Client: The target is a YbjN domain-containing protein from a Deltaproteobacteria bacterium. Its site mixes greasy helical surfaces with polar strands and loops. How can a minibinder cover the first while satisfying the second?

Target: MAKILDALTQHCATEGWRFDPVPDRPAIRLSFSGKHGRWVTYASERAPGGAPRQALVYSVSSVNVPEDRRAEVAEYLTRANYGMVVGNFEMDYSDGEVRYKTYLDVGDGELDTKALRPLFSENLRTFDRYFPGLMALLYGGVSAEAAVAKVESGGFEESSES

Starting binder: MEKYREYNFNFLDKDLTEEEALKAFRKWLIQSLINAGVIEEEESEEFLKNMKILAKKKKDGTWKFYEKIPEEQ

Consultant: Each trial tests one binder mutation against the baseline, the best design so far. Structures and outcomes alike come from prediction, with nothing measured in an assay.

Client: What does Val38 to Trp do?

Consultant: It ranks far worse. This loop valine rests against target Tyr139 and Gly140, whereas the variant has no reliable pose. The indole is probably too bulky.

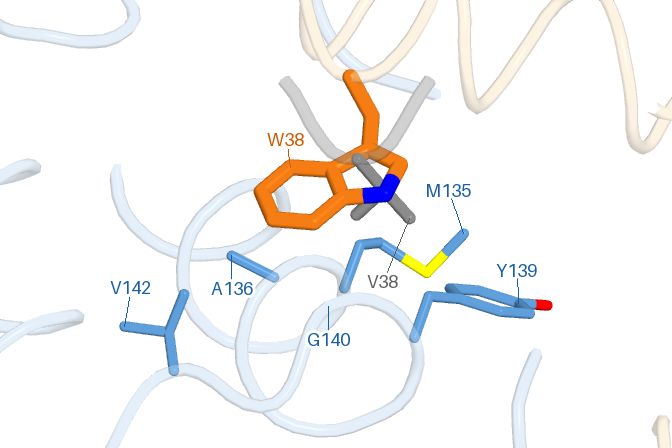
Val38 to Trp near target Tyr139 and Gly140, with the old side chain gray, the new one orange and target residues blue. Dashes in these pictures mark polar contacts in a single prediction; the text goes by what most predictions agree on, which may be fewer bonds.

Client: And Ala36 to Tyr, in the first helix?

Consultant: It is computed to be strongly unfavorable. Alanine nestles against target Pro132 and Met135; with tyrosine, the binder cannot be placed confidently. That suggests little spare room.

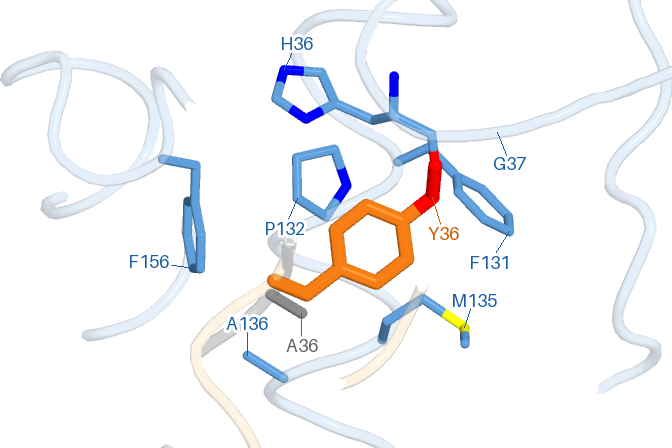
Ala36 to Tyr near target Pro132 and Met135.

Client: What about Asp60 to Leu?

Consultant: It ranks about the same and is not kept. The loop aspartate has no stable partner, while leucine touches target Pro23 and hydrogen-bonds to target Arg29 through backbone. Contacts elsewhere come and go, with no net benefit.

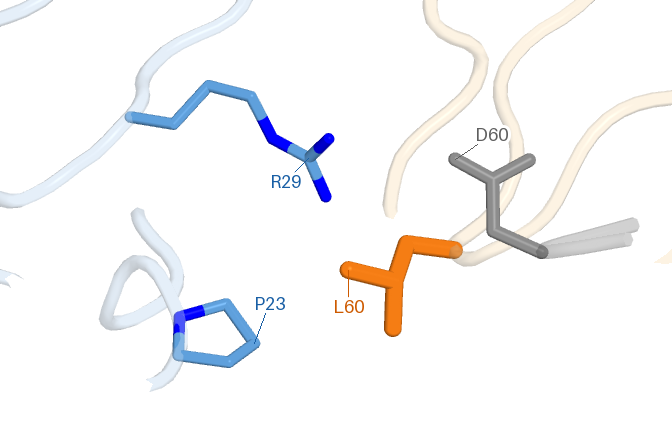
Asp60 to Leu with target Pro23 and Arg29.

Client: Arg5 to Tyr, on the first strand?

Consultant: That is predicted to boost binding and becomes the baseline. Arginine lies against target Val63, Pro66 and Tyr139, but near the like charge of target Arg69. Tyrosine keeps that packing, adds target Leu138, and trades a hydrogen bond to Tyr139 for one to the Leu138 backbone. Both the fit and the removal of repulsion may help.

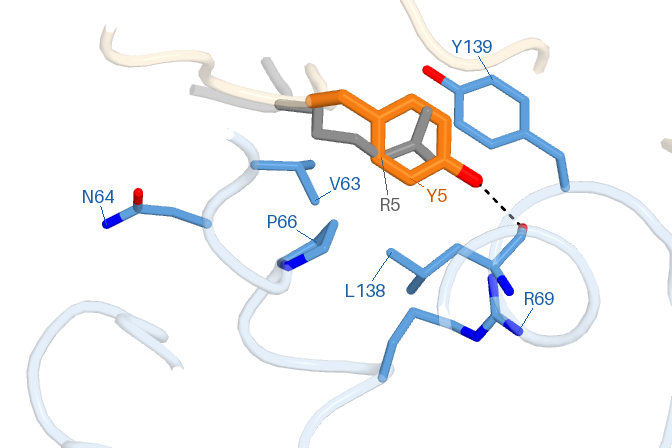
Arg5 to Tyr among target Pro66, Arg69, Leu138 and Tyr139.

Client: How does Phe11 to Met fare?

Consultant: It ranks worse. The loop phenylalanine covers target Arg38, Trp39 and Val40. Methionine reaches target Ser31 but gives up Val40 and a backbone hydrogen bond to Arg38. A flat ring seems to suit this surface better.

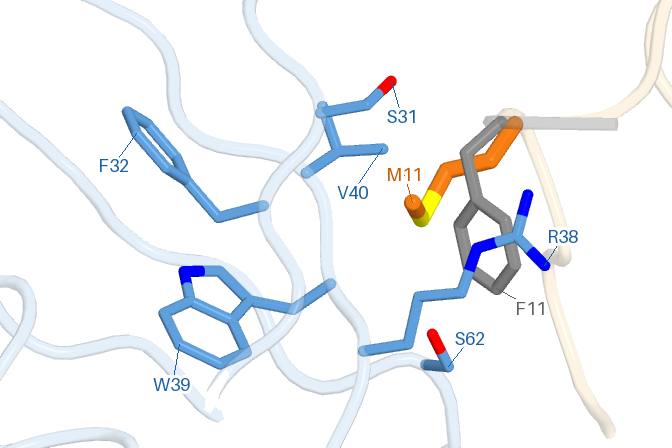
Phe11 to Met near target Ser31, Arg38, Trp39 and Val40.

Client: Trp28 to Asp, in the first helix?

Consultant: The model finds it unfavorable. Aspartate forms a salt bridge with target Arg38, but tryptophan's contacts with target Ser62 and Phe131 vanish, and binder Phe11 loses some packing. The charge pair apparently cannot replace the buried ring.

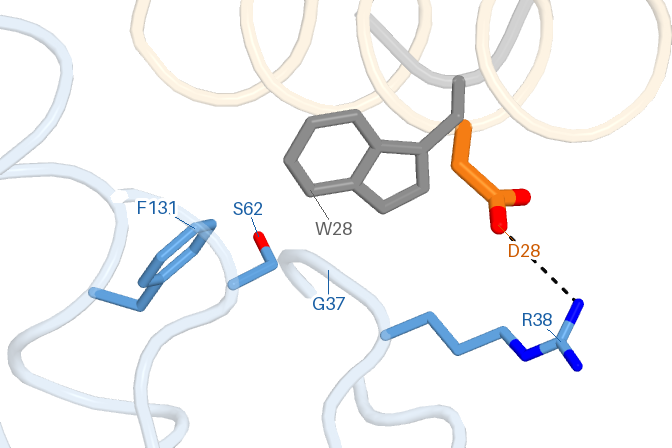
Trp28 to Asp near target Arg38, Ser62 and Phe131.

Client: What if Glu67 goes to Asp?

Consultant: Predicted binding diminishes. From the third strand, glutamate both hydrogen-bonds to target Tyr139 and lies against it. Aspartate retains only the bond, so the extra methylene probably matters.

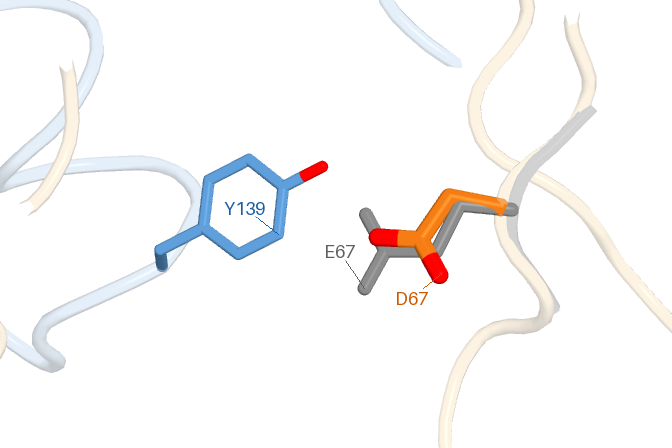
Glu67 to Asp beside target Tyr139.

Client: And Lys3 to Asn?

Consultant: This ranks worse. The loop lysine makes a salt bridge with target Asp68, which the shorter, neutral asparagine hardly reaches. Losing that pairing is the likely cost.

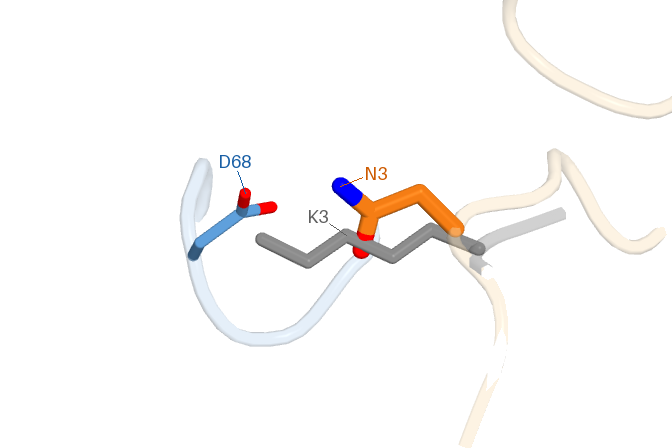
Lys3 to Asn beside target Asp68.

Client: Asn8 to Gly, on the first strand?

Consultant: It is computed to be unfavorable. Backbone pairing with target Ser62 survives, but the hydrogen bond to target Asn64 goes, and neighboring binder residues lose packing. Glycine's flexibility may also loosen the strand.

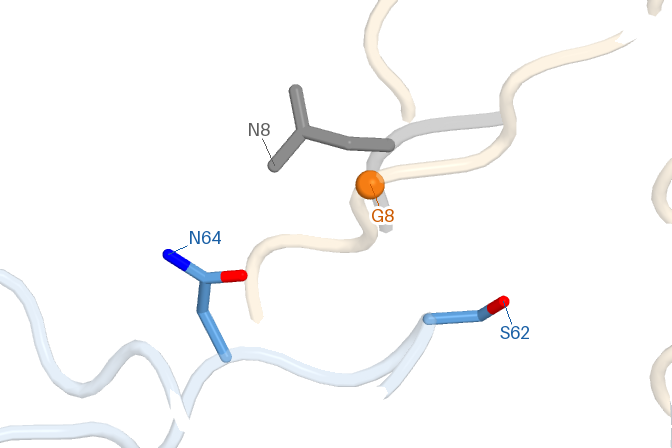
Asn8 to Gly with target Ser62 and Asn64.

Client: What happens with Phe47 to Pro?

Consultant: It is expected to diminish binding. Phenylalanine reaches from the second helix to target Tyr139, while proline makes no lasting contact and may disturb that helix.

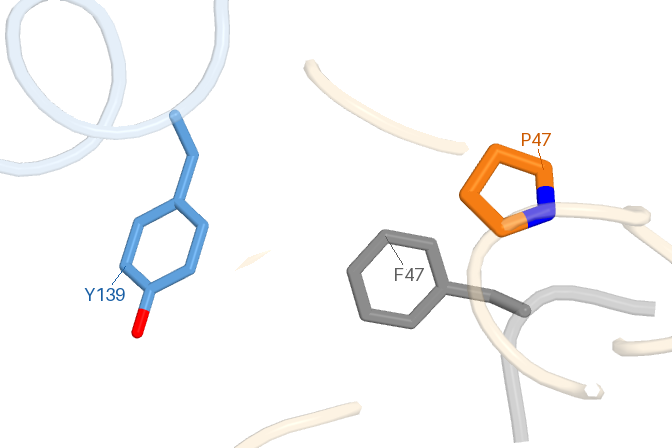
Phe47 to Pro near target Tyr139.

Client: Glu6 to Trp, back on the first strand?

Consultant: The variant ranks worse. It keeps the backbone bond to target Asn64 and adds packing against that residue and target Asp95. However, binder Phe11 slips off target Trp39 and Val40, which may outweigh the gain.

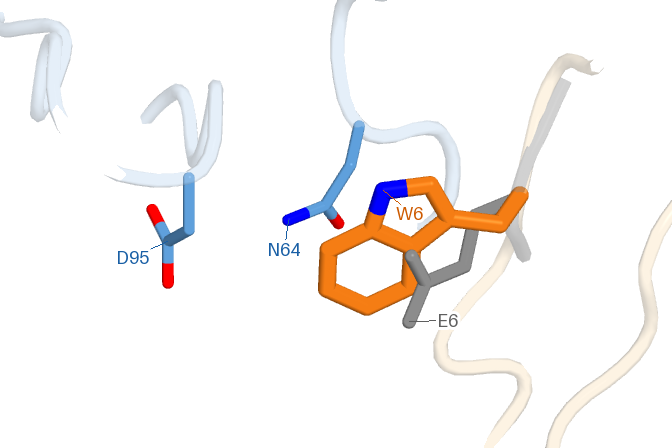
Glu6 to Trp with target Asn64 and Asp95.

Client: How about Leu33 to Gln?

Consultant: Predicted binding falls sharply. This first-helix leucine presses on target Tyr139, and glutamine leaves no trustworthy pose. A polar amide probably sits poorly in such greasy surroundings.

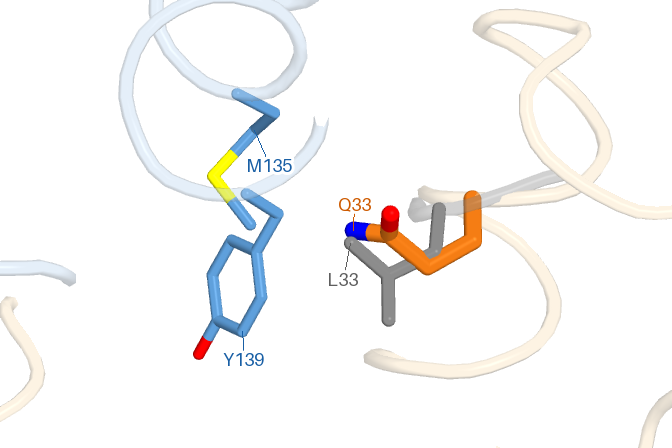
Leu33 to Gln near target Met135 and Tyr139, with the variant laid onto the earlier pose.

Client: Tyr7 to Phe, on the first strand?

Consultant: It is computed to be favorable and is carried forward. The ring stays on target Val63 but loses contact with target Ser62 and its hydrogen bond to target Tyr139. Those losses do not explain the gain; perhaps the hydroxyl costs more to bury than its bond repays.

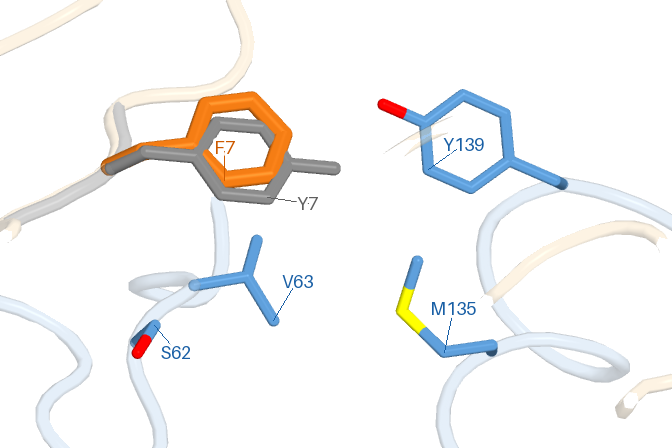
Tyr7 to Phe near target Ser62, Val63 and Tyr139.

Client: And Phe9 to Leu, in the following loop?

Consultant: It ranks better and joins the baseline. Phenylalanine rests on target Ser62, which leucine only grazes, and binder Phe11 loses contact with target Ser31. The contacts leave this improvement unexplained.

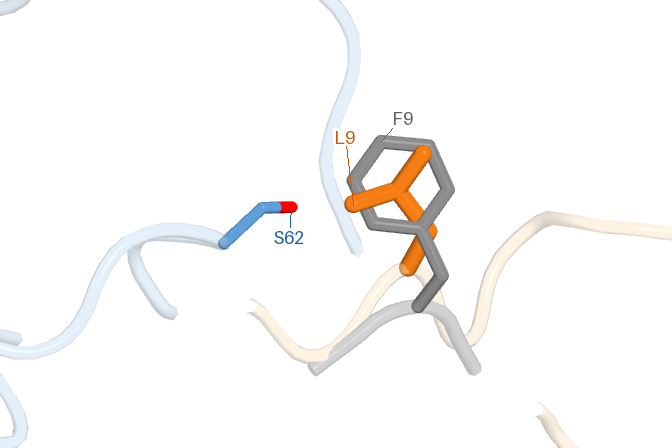
Phe9 to Leu beside target Ser62.

Client: What does Glu67 to Arg do?

Consultant: It is strongly unfavorable in the prediction. Glutamate's hydrogen bond and packing with target Tyr139 give way to a glancing touch, and binder Lys3, Tyr5 and Leu29 shed contacts. Taken with the aspartate trial, this suggests that both length and an acidic tip matter.

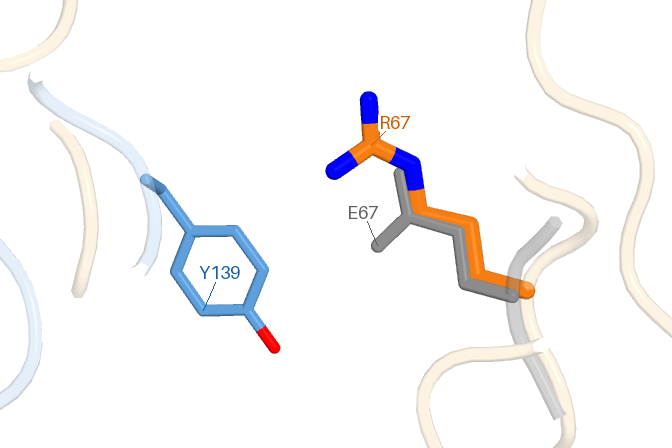
Glu67 to Arg beside target Tyr139.

Client: Leu29 to Tyr, in the first helix?

Consultant: That ranks worse. Tyrosine keeps leucine's contact with target Tyr139 and adds target Met135, but binder Phe47 leaves Tyr139, and binder Tyr5 and Trp28 also lose interactions. The larger ring may crowd the interface.

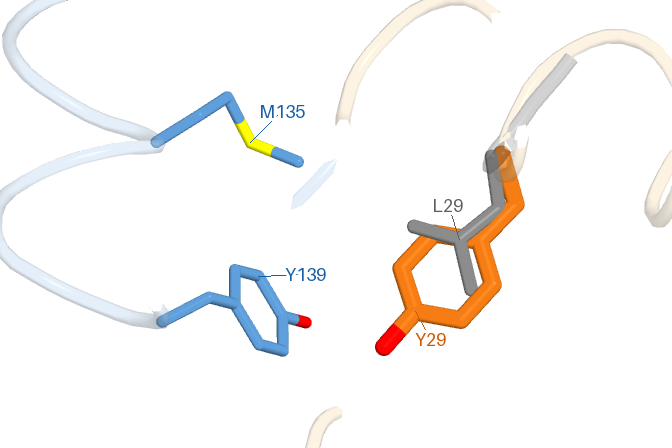
Leu29 to Tyr with target Met135 and Tyr139.

Client: And Phe11 to Leu?

Consultant: It is predicted to diminish binding greatly. Where phenylalanine spans target Arg38, Trp39 and Val40, leucine merely brushes Arg38. Binder Trp28 and Asn35 also lose hydrogen bonds to the target backbone. As with methionine, greasiness alone seems insufficient.

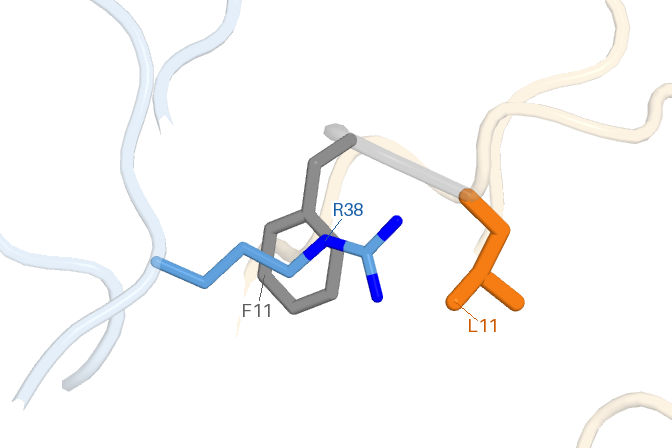
Phe11 to Leu near target Arg38, with the old binder laid onto the new pose.

Client: What about Ala36 to Tyr on the current baseline?

Consultant: Again it ranks far worse. Tyrosine touches target Phe156 in place of Pro132 and Met135, and binder Val38 loses target Gly140. The ring apparently cannot fit where the methyl sits.

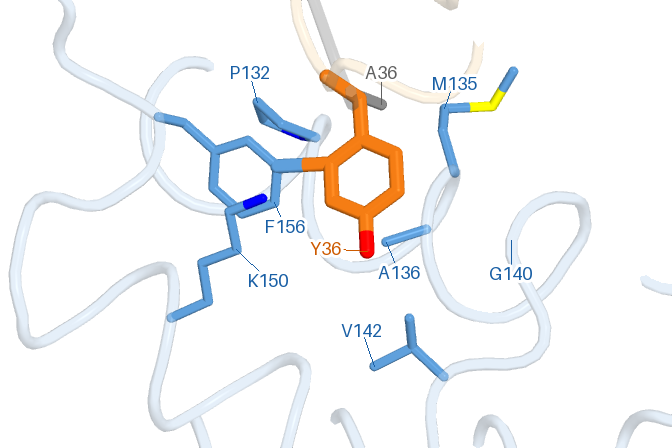
Ala36 to Tyr near target Pro132, Met135 and Phe156.

Client: Which design comes out best overall?

Consultant: The one combining Arg5 to Tyr, Tyr7 to Phe and Phe9 to Leu. It ranks far better than the start, with a confidently predicted interface.

Final binder: MEKYYEFNLNFLDKDLTEEEALKAFRKWLIQSLINAGVIEEEESEEFLKNMKILAKKKKDGTWKFYEKIPEEQ

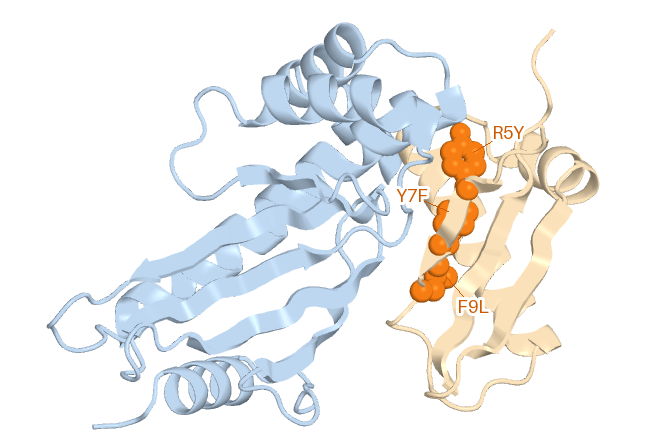
The final complex, with the target pale blue, the binder pale orange and the changed side chains as orange spheres.

Client: So what does this target want?

Consultant: The predictions favor surrounding target Tyr139 with nonpolar binder side chains, namely Leu29, Leu33, Val38 and Phe47, plus Glu67 for both packing and a hydrogen bond. They favor binder rings elsewhere: Tyr5 by target Pro66 and Leu138, Phe7 on target Val63, Phe11 across target Arg38 to Val40, and Trp28 on target Phe131. Leucine is preferred to phenylalanine at binder position 9, for unclear reasons.

On the polar side, they favor the first strand pairing with target Ser62 and Asn64, supported by binder Asn8, and binder Lys3 meeting target Asp68. They disfavor added bulk at binder positions 6, 29, 36 and 38, a polar amide at 33, a shorter or positive side chain at 67, and losing the ring at 11, 28 or 47.